The site on this cytidine deaminase posed a mixed chemical problem. Its helices set hydrophobic side chains among charged ones, and a neighbouring loop offered polar groups that would need new partners if a binder displaced their water.

Target sequence: MIKQEDKLKLVSKAIEAFHNAYAPYSNFKVGSALLMKNGEIILGANIENCAYGPSNCAERSALFSAYSQGYTKNDISMIAVVTDTPRASTPCGVCRQVIAELMSKDCPIILSNLDQSDIRETDIEKLLPDSFVLS

Starting nanobody: QVQLVESGGGLVQAGGSLRLSCGASGTIFKFHAMGWYRQASGKQRELVASIDIYDYTYYADSVKGRFTISRDNAKNTVYLQMNSLKPEDTAVYYCKANRWYDGRVDLYWGQGTQVTVSS

Predicted structure:
Amino acid sequence: MIKQEDKLKLVSKAIEAFHNAYAPYSNFKVGSALLMKNGEIILGANIENCAYGPSNCAERSALFSAYSQGYTKNDISMIAVVTDTPRASTPCGVCRQVIAELMSKDCPIILSNLDQSDIRETDIEKLLPDSFVLS
Amino acid sequence: QVQLVESGGGLVQAGGSLRLSCGASGTIFKFHAMGWYRQASGKQRELVASIDIYDYTYYADSVKGRFTISRDNAKNTVYLQMNSLKPEDTAVYYCKANRWYDGRVDLYWGQGTQVTVSS
């Protein structure tokens, strides 16, 4: 059972990641953190590109890093995402599809704003019902 | 009954320093993410600095390198050290405390303290 203090620790790490965002075109910074079942935390921040399409969201940055290090979906306990917004923001549609494939359906997704005045817990089944699959 | 009280505001010349304090009755700050906000006349309230329960901090770009947020859990107090003050830092400064518990966020605001920076 994942404890509330573990969720808050992960939000704190996502705030750490937020500072590494490269968002000169939108000025919209996002930080994320993955908690692995072995206790390791993998950070991600959004990295924009002037050609727009090559831009990469914080969630994908963390997930791609985890998979590149040899982790798979069964190794991930939860993800936290932090935005500089009045209310916690939800992932964009592209990031929801990536989460749907790369994380287990029941993995908690913790969404928070920077001052933690709005924290929400959800999962990918709520964010992207009836998601696209090929298997 | 939870009350947040700010102190340390006042009038200061540009280039000077002030330290704001935020104390509480009726709650314990070590379980709260804390923030300092400011509101200049005619503008929206903005987040200036925050510190979470693990002491990780955030600063608005306009104050980075000049302002420092800290907490002293033994004194149940959060501070904002403001150095190299500019006239554009003139505002009412508010302390905010947030705690996520049992699926909800409890939040509290202070009444504010005036900071005026003269040129």
């Amino acid at each position: 059972m994942i404890k509330q203090e573990d969720k808050l620790k992960l939000v704190s790490k996502a705030i750490e990641a937020f500072h590494n965002a490269y968002a000169p075109y939108s000025n919209f910074k996002v930080g994320s953190a993955l908690l692995m079942k072995n206790g390791e935390i993998i950070l991600g921040a959004n990295i924009e590109n002037c050609a727009y399409g090559p831009s990469n969201c914080a969630e994908r940055s963390a997930l791609f890093s985890a998979y590149s290090q040899g982790y798979t979906k069964n190794d991930i306990s939860m993800i936290a995402v932090v935005t500089d917004t009045p209310r916690a923001s939800t992932p964009c549609g592209v990031c929801r599809q990536v989460i749907a494939e790369l994380m287990s359906k029941d993995c908690p997704i913790i969404l928070s704003n920077l001052d933690q005045s709005d924290i929400r817990e959800t999962d990918i089944e709520k964010l992207l019902p009836d998601s696209f699959v090929l298997s | 009954q939870v009350q947040l009280v700010e102190s340390g505001g006042g009038l200061v010349q540009a280039g000077g320093s002030l330290r704001l304090s935020c104390g509480a009755s009726g709650t314990i700050f070590k379980f709260h993410a804390m923030g300092w906000y400011r509101q200049a006349s005619g503008k929206q309230r903005e987040l200036v600095a925050s510190i979470d329960i693990y002491d990780y901090t955030y600063y608005a770009d306009s104050v980075k390198g000049r302002f420092t947020i800290s907490r002293d859990n033994a004194k149940n107090t959060v501070y904002l050290q403001m150095n190299s003050l500019k006239p554009e830092d003139t505002a009412v400064y508010y302390c905010k405390a947030n705690r996520w518990y049992d699926g909800r966020v409890d939040l509290y605001w202070g009444q504010g303290t005036q900071v005026t920076v003269s040129s």

Every structure and binding outcome described here came from computation, not measurement. Numbering is sequential along each chain, not by an antibody scheme.

At the start, the binder's CDR2 lay along the target's helical stretch from Glu5 to His19. CDR3 reached target Gln4, Lys7, Leu8 and residues 115–119, while framework residues met target Asp115. Each mutant was made from the best design so far, called the parent, and compared with it.

## Mutant 1: positions 56 and 57

Tyr56Pro/Thr57Pro lowered predicted affinity. In the parent's CDR2, Tyr56 rested against target Glu16, and the Thr57 backbone hydrogen-bonded to target His19. The mutant could not be placed reliably on the target. Consecutive prolines may have distorted the loop, but neither could be blamed individually.

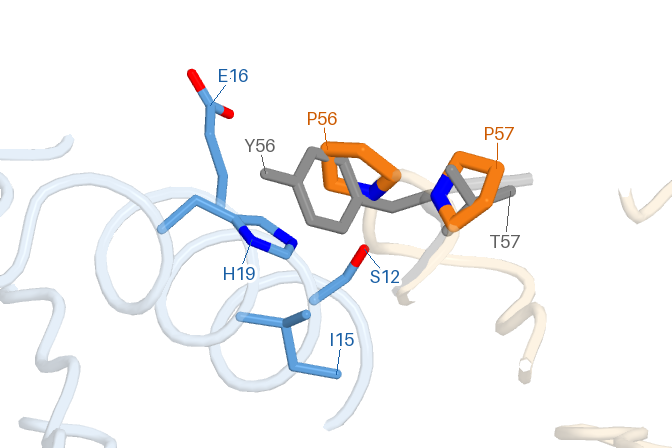
Tyr56Pro/Thr57Pro is overlaid on the parent's pose near target Glu16 and His19, with old side chains gray, new ones orange and target residues blue. In every panel, a dashed line is a polar contact in that particular model; the text counts only contacts that most of the models share.

## Mutant 2: positions 54 and 100

With Tyr54Glu/Trp100Gln, the modelled interface deteriorated. Tyr54 had covered target Leu8 and Lys9 and hydrogen-bonded to the Glu5 backbone, while Trp100 in CDR3 had lain against target Gln4, Lys7, Leu8 and Ile119. No dependable binding mode emerged, perhaps because two flexible polar side chains could not replace broad aromatic surfaces.

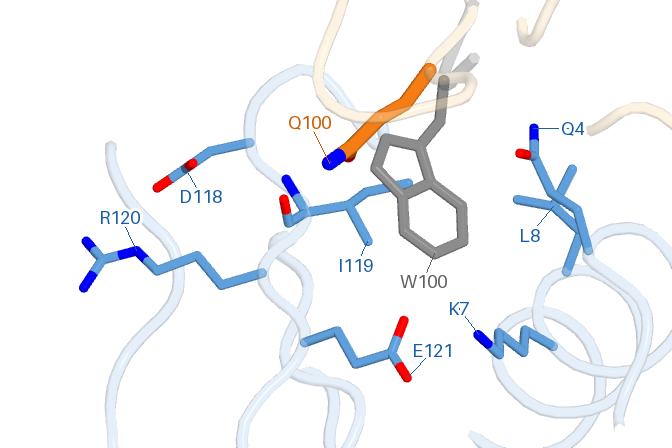
Trp100Gln is overlaid on the parent's pose near target Gln4, Lys7, Leu8 and Ile119.

## Mutant 3: position 105

Val105Tyr was less likely to bind, by the model. This compact CDR3 valine had fitted against target Ser117, Asp118 and Ile119. Tyrosine may have been too bulky there, although the mutant's placement was too uncertain to show this.

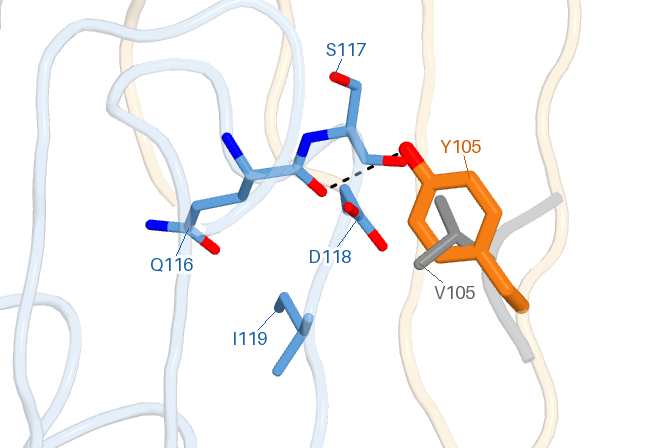
Val105Tyr is shown with target Ser117, Asp118 and Ile119.

## Mutant 4: position 32

His32Asn raised predicted affinity greatly and was carried forward. The CDR1 histidine had made no consistent target contact. Asparagine touched target Leu8 and hydrogen-bonded to both the backbone and side chain of Gln116. Binder Asp52 and Asn98 also gained hydrogen bonds to that glutamine, though Asn98 stopped packing against it. A small amide, able to donate and accept hydrogen bonds, apparently suited this junction of helix and loop.

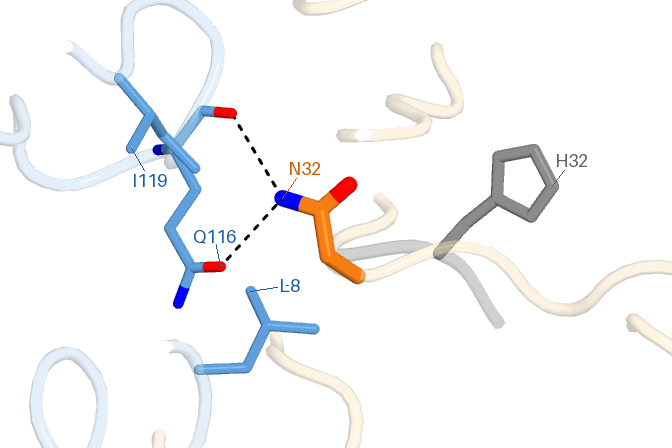
His32Asn is shown with target Leu8, Gln116 and Ile119.

## Mutant 5: positions 56 and 100

The modelled interface deteriorated sharply with Tyr56Arg/Trp100Pro. In this parent, Tyr56 touched target Ser12 and Glu16 and hydrogen-bonded to the latter, while the Trp100 backbone bonded to target Gln4. The mutant found no convincing orientation. Proline removed a large ring and constrained the backbone, a plausible cost that could not be separated from the arginine's effect.

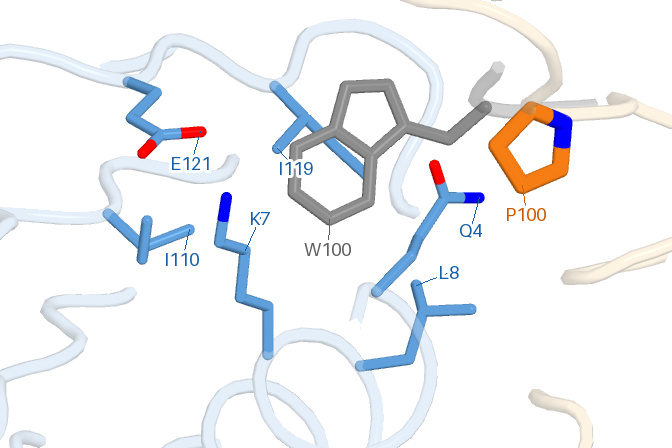
Trp100Pro is overlaid on the parent's pose beside target Gln4, Leu8 and Ile119.

## Mutant 6: position 100

Predicted affinity was lower for Trp100Tyr. Tyrosine kept the backbone bond to target Gln4 and the packing against Gln4, Leu8 and Ile119. It added a hydrogen bond to target Glu121 but lost contact with Lys7. The larger surface of tryptophan seemed to be worth more than the new polar contact.

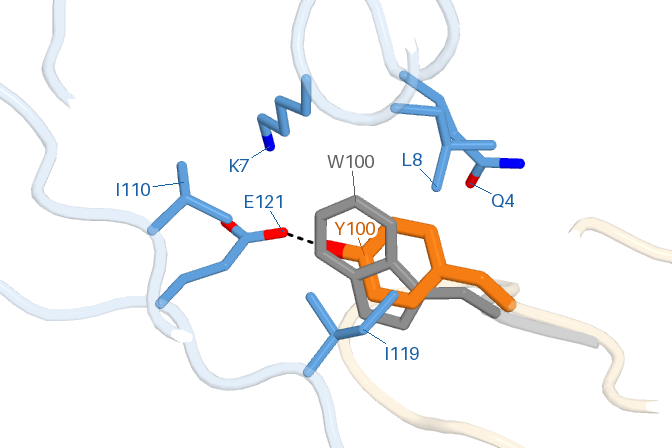
Trp100Tyr is shown with target Lys7, Leu8, Ile119 and Glu121.

## Mutant 7: position 52

By the model, Asp52Leu made binding less likely. This CDR2 aspartate had hydrogen-bonded to target Ser12 and Gln116, whereas leucine, similar in shape but nonpolar, merely leaned on Gln116. Binder Ala33, Ser50 and Tyr56 also lost interactions, suggesting that the carboxylate helped seat its neighbours.

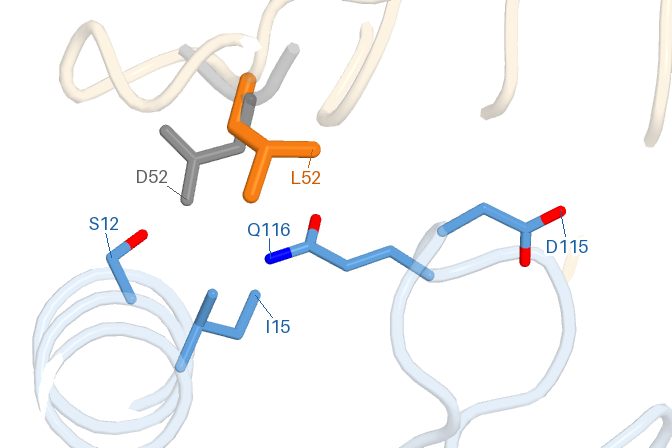
Asp52Leu is shown with target Ser12 and Gln116.

## Mutant 8: position 52

Asp52Arg gave far lower predicted affinity. No trustworthy complex was obtained, so the new contacts were unknown. A long, positive side chain probably could not fit where the short aspartate had bridged target Ser12 and Gln116.

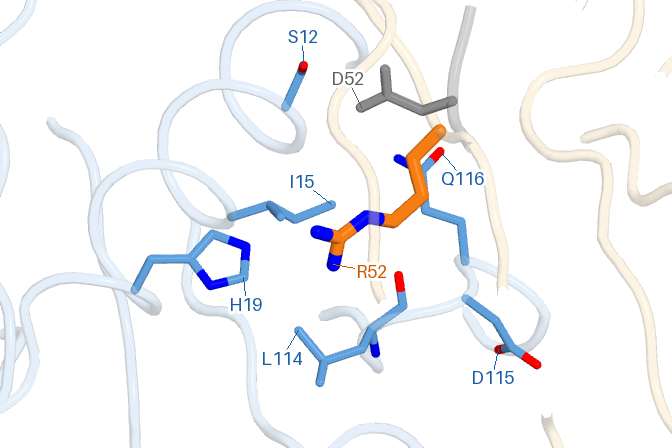
Asp52Arg is overlaid on the parent's pose near target Ser12, Asp115 and Gln116.

## Mutant 9: position 57

Thr57Pro improved the modelled interface, and this mutant became the parent. The backbone hydrogen bond to target His19 gave way to a glancing contact, and binder Asp52 and Tyr56 lost their bonds to target Gln116 and Glu16, respectively. In exchange, Tyr56 settled against target Ile15, and Tyr58 against target His19.

Proline may have held CDR2 in a favourable shape. This cast suspicion on Tyr56Pro in the first mutant, although the parents differed.

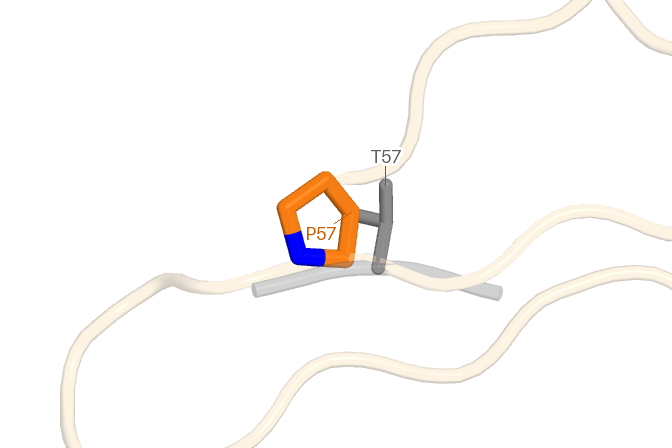
Thr57Pro is shown with no target residue close enough to draw.

## Mutant 10: positions 50 and 96

Ser50Asp/Lys96Arg was far less likely to bind, by the model. Position 50 still touched target Asp115, and arginine preserved lysine's salt bridge to it. Binder Asp52 regained its bond to target Gln116, but Ala33 and Asn98 lost packing against the same target loop. Placing a carboxylate beside Asp115 may have caused repulsion, or the larger arginine may have crowded the site.

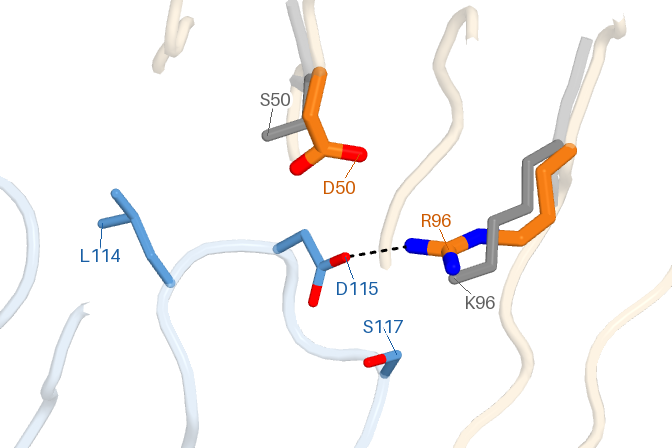
Ser50Asp/Lys96Arg is shown with target Leu114, Asp115 and Ser117.

## Mutant 11: positions 54 and 100

Predicted affinity fell steeply with Tyr54Gln/Trp100Tyr. Glutamine still reached target Lys9 and Ser12 but lost Leu8 and the bond to the Glu5 backbone. Tyr100 again traded target Lys7 for Glu121. Since Trp100Tyr alone had cost less in an earlier parent, losing the Tyr54 ring probably added to the damage.

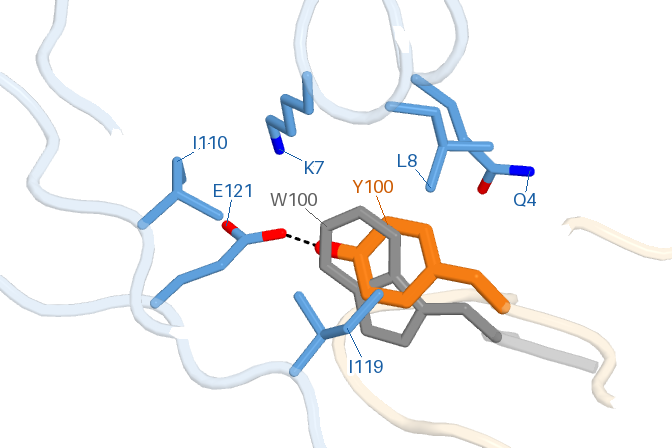
Trp100Tyr is shown among target Gln4, Lys7, Leu8 and Glu121.

## Mutant 12: position 57

Pro57Leu made the modelled interface deteriorate greatly. Yet leucine restored the backbone hydrogen bond to target His19, which proline had only grazed, and binder Asp52 regained its bond to target Gln116. The contacts did not explain the result, which was consistent with proline acting through loop shape.

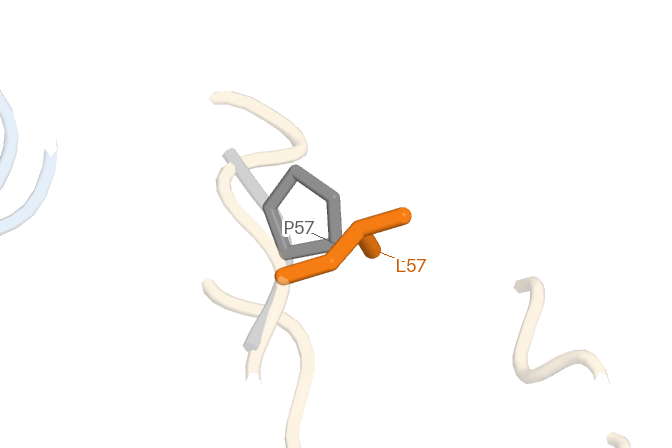
Pro57Leu is shown without target residues, none being near enough to draw.

## Mutant 13: positions 32 and 107

The model rated Asn32Pro/Leu107Phe much less likely to bind. Asn32 had bonded to target Gln116, and Leu107 in CDR3 had touched target Ser117. The mutant's position on the target was unresolved. Loss of the amide was a plausible cause, but the bulkier phenylalanine could also have contributed.

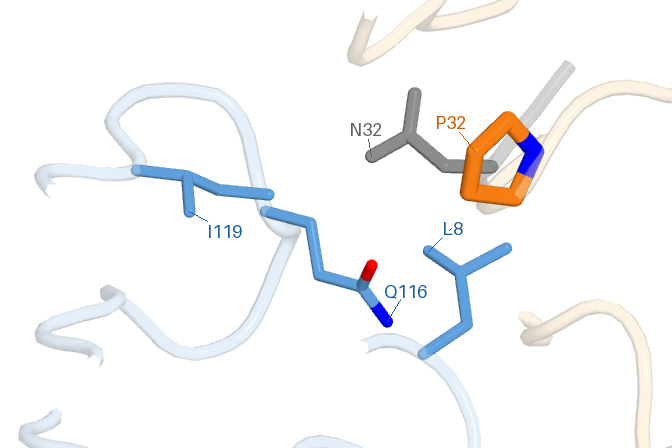
Asn32Pro is shown with target Leu8, Gln116 and Ile119.

## Mutant 14: position 32

For Asn32Leu, predicted affinity was much lower. Leucine is close to asparagine in shape, but its side chain could not hydrogen-bond to target Gln116, and no reliable complex emerged. Given that histidine had also fared much worse than asparagine, the position appeared to need polar groups with a particular reach and geometry.

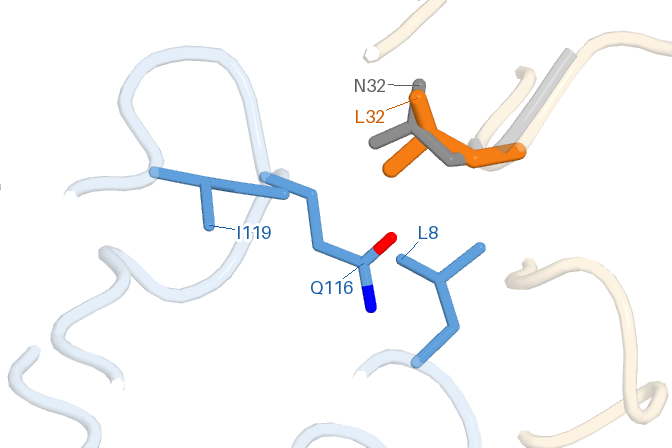
Asn32Leu is shown beside target Leu8, Gln116 and Ile119.

## Mutant 15: positions 55 and 56

Asp55Glu/Tyr56Glu gave higher predicted affinity and was kept. Position 55 made no lasting target contact before or after. Glu56 retained packing against target Ile15 and Glu16 and hydrogen-bonded to His19, which tyrosine had only touched, although it brought a negative charge close to Glu16.

Elsewhere, binder Pro57 and Asp52 gained bonds to target His19 and Gln116, respectively, and Leu47 packed against target Asp115. Binder Tyr58 lost its His19 contact, and Asn98 its bond to the Gln116 backbone. The gains may have outweighed these losses and the repulsion, but neither mutation was tested alone.

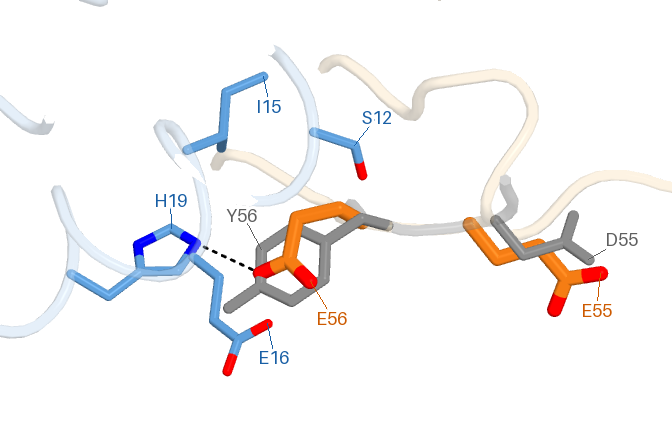
Asp55Glu/Tyr56Glu is shown with target Ile15, Glu16 and His19.

## What the predictions favoured

The best design carried His32Asn/Asp55Glu/Tyr56Glu/Thr57Pro. Its interface was confidently modelled, and its predicted affinity was far higher than at the start.

Final sequence: QVQLVESGGGLVQAGGSLRLSCGASGTIFKFNAMGWYRQASGKQRELVASIDIYEEPYYADSVKGRFTISRDNAKNTVYLQMNSLKPEDTAVYYCKANRWYDGRVDLYWGQGTQVTVSS

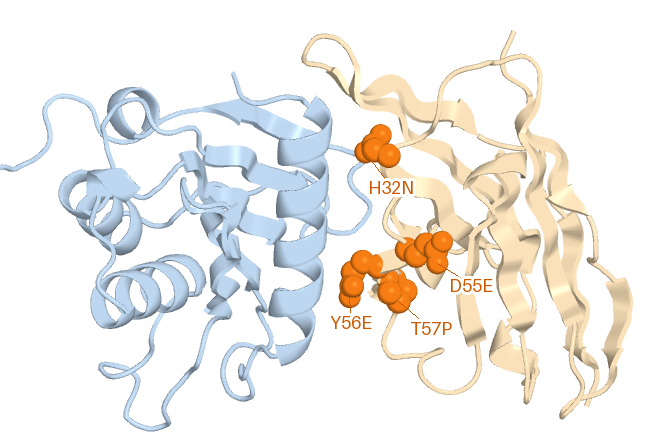
The final complex is shown with the target pale blue, the binder pale orange and the side chains changed from the start as orange spheres.

The predictions favoured short polar side chains around target Gln116: above all an asparagine at binder position 32, along with an aspartate at 52 that also reached target Ser12. Around target Leu8 they favoured large aromatics, namely Trp100 and probably Tyr54. Near target His19 they preferred Pro57, with glutamates at 55 and 56 supported only as a pair. Compact Val105 suited the target's 117–119 stretch, while binder Tyr37, Leu47, Ser50 and Lys96 surrounded target Asp115.

The changes to avoid, by the model, were leucine at 32, 52 or 57, arginine at 52, a smaller side chain at 100, tyrosine at 105, and Ser50Asp combined with Lys96Arg. An added hydrogen bond was not enough to raise predicted affinity when it came at the expense of Trp100 or Pro57.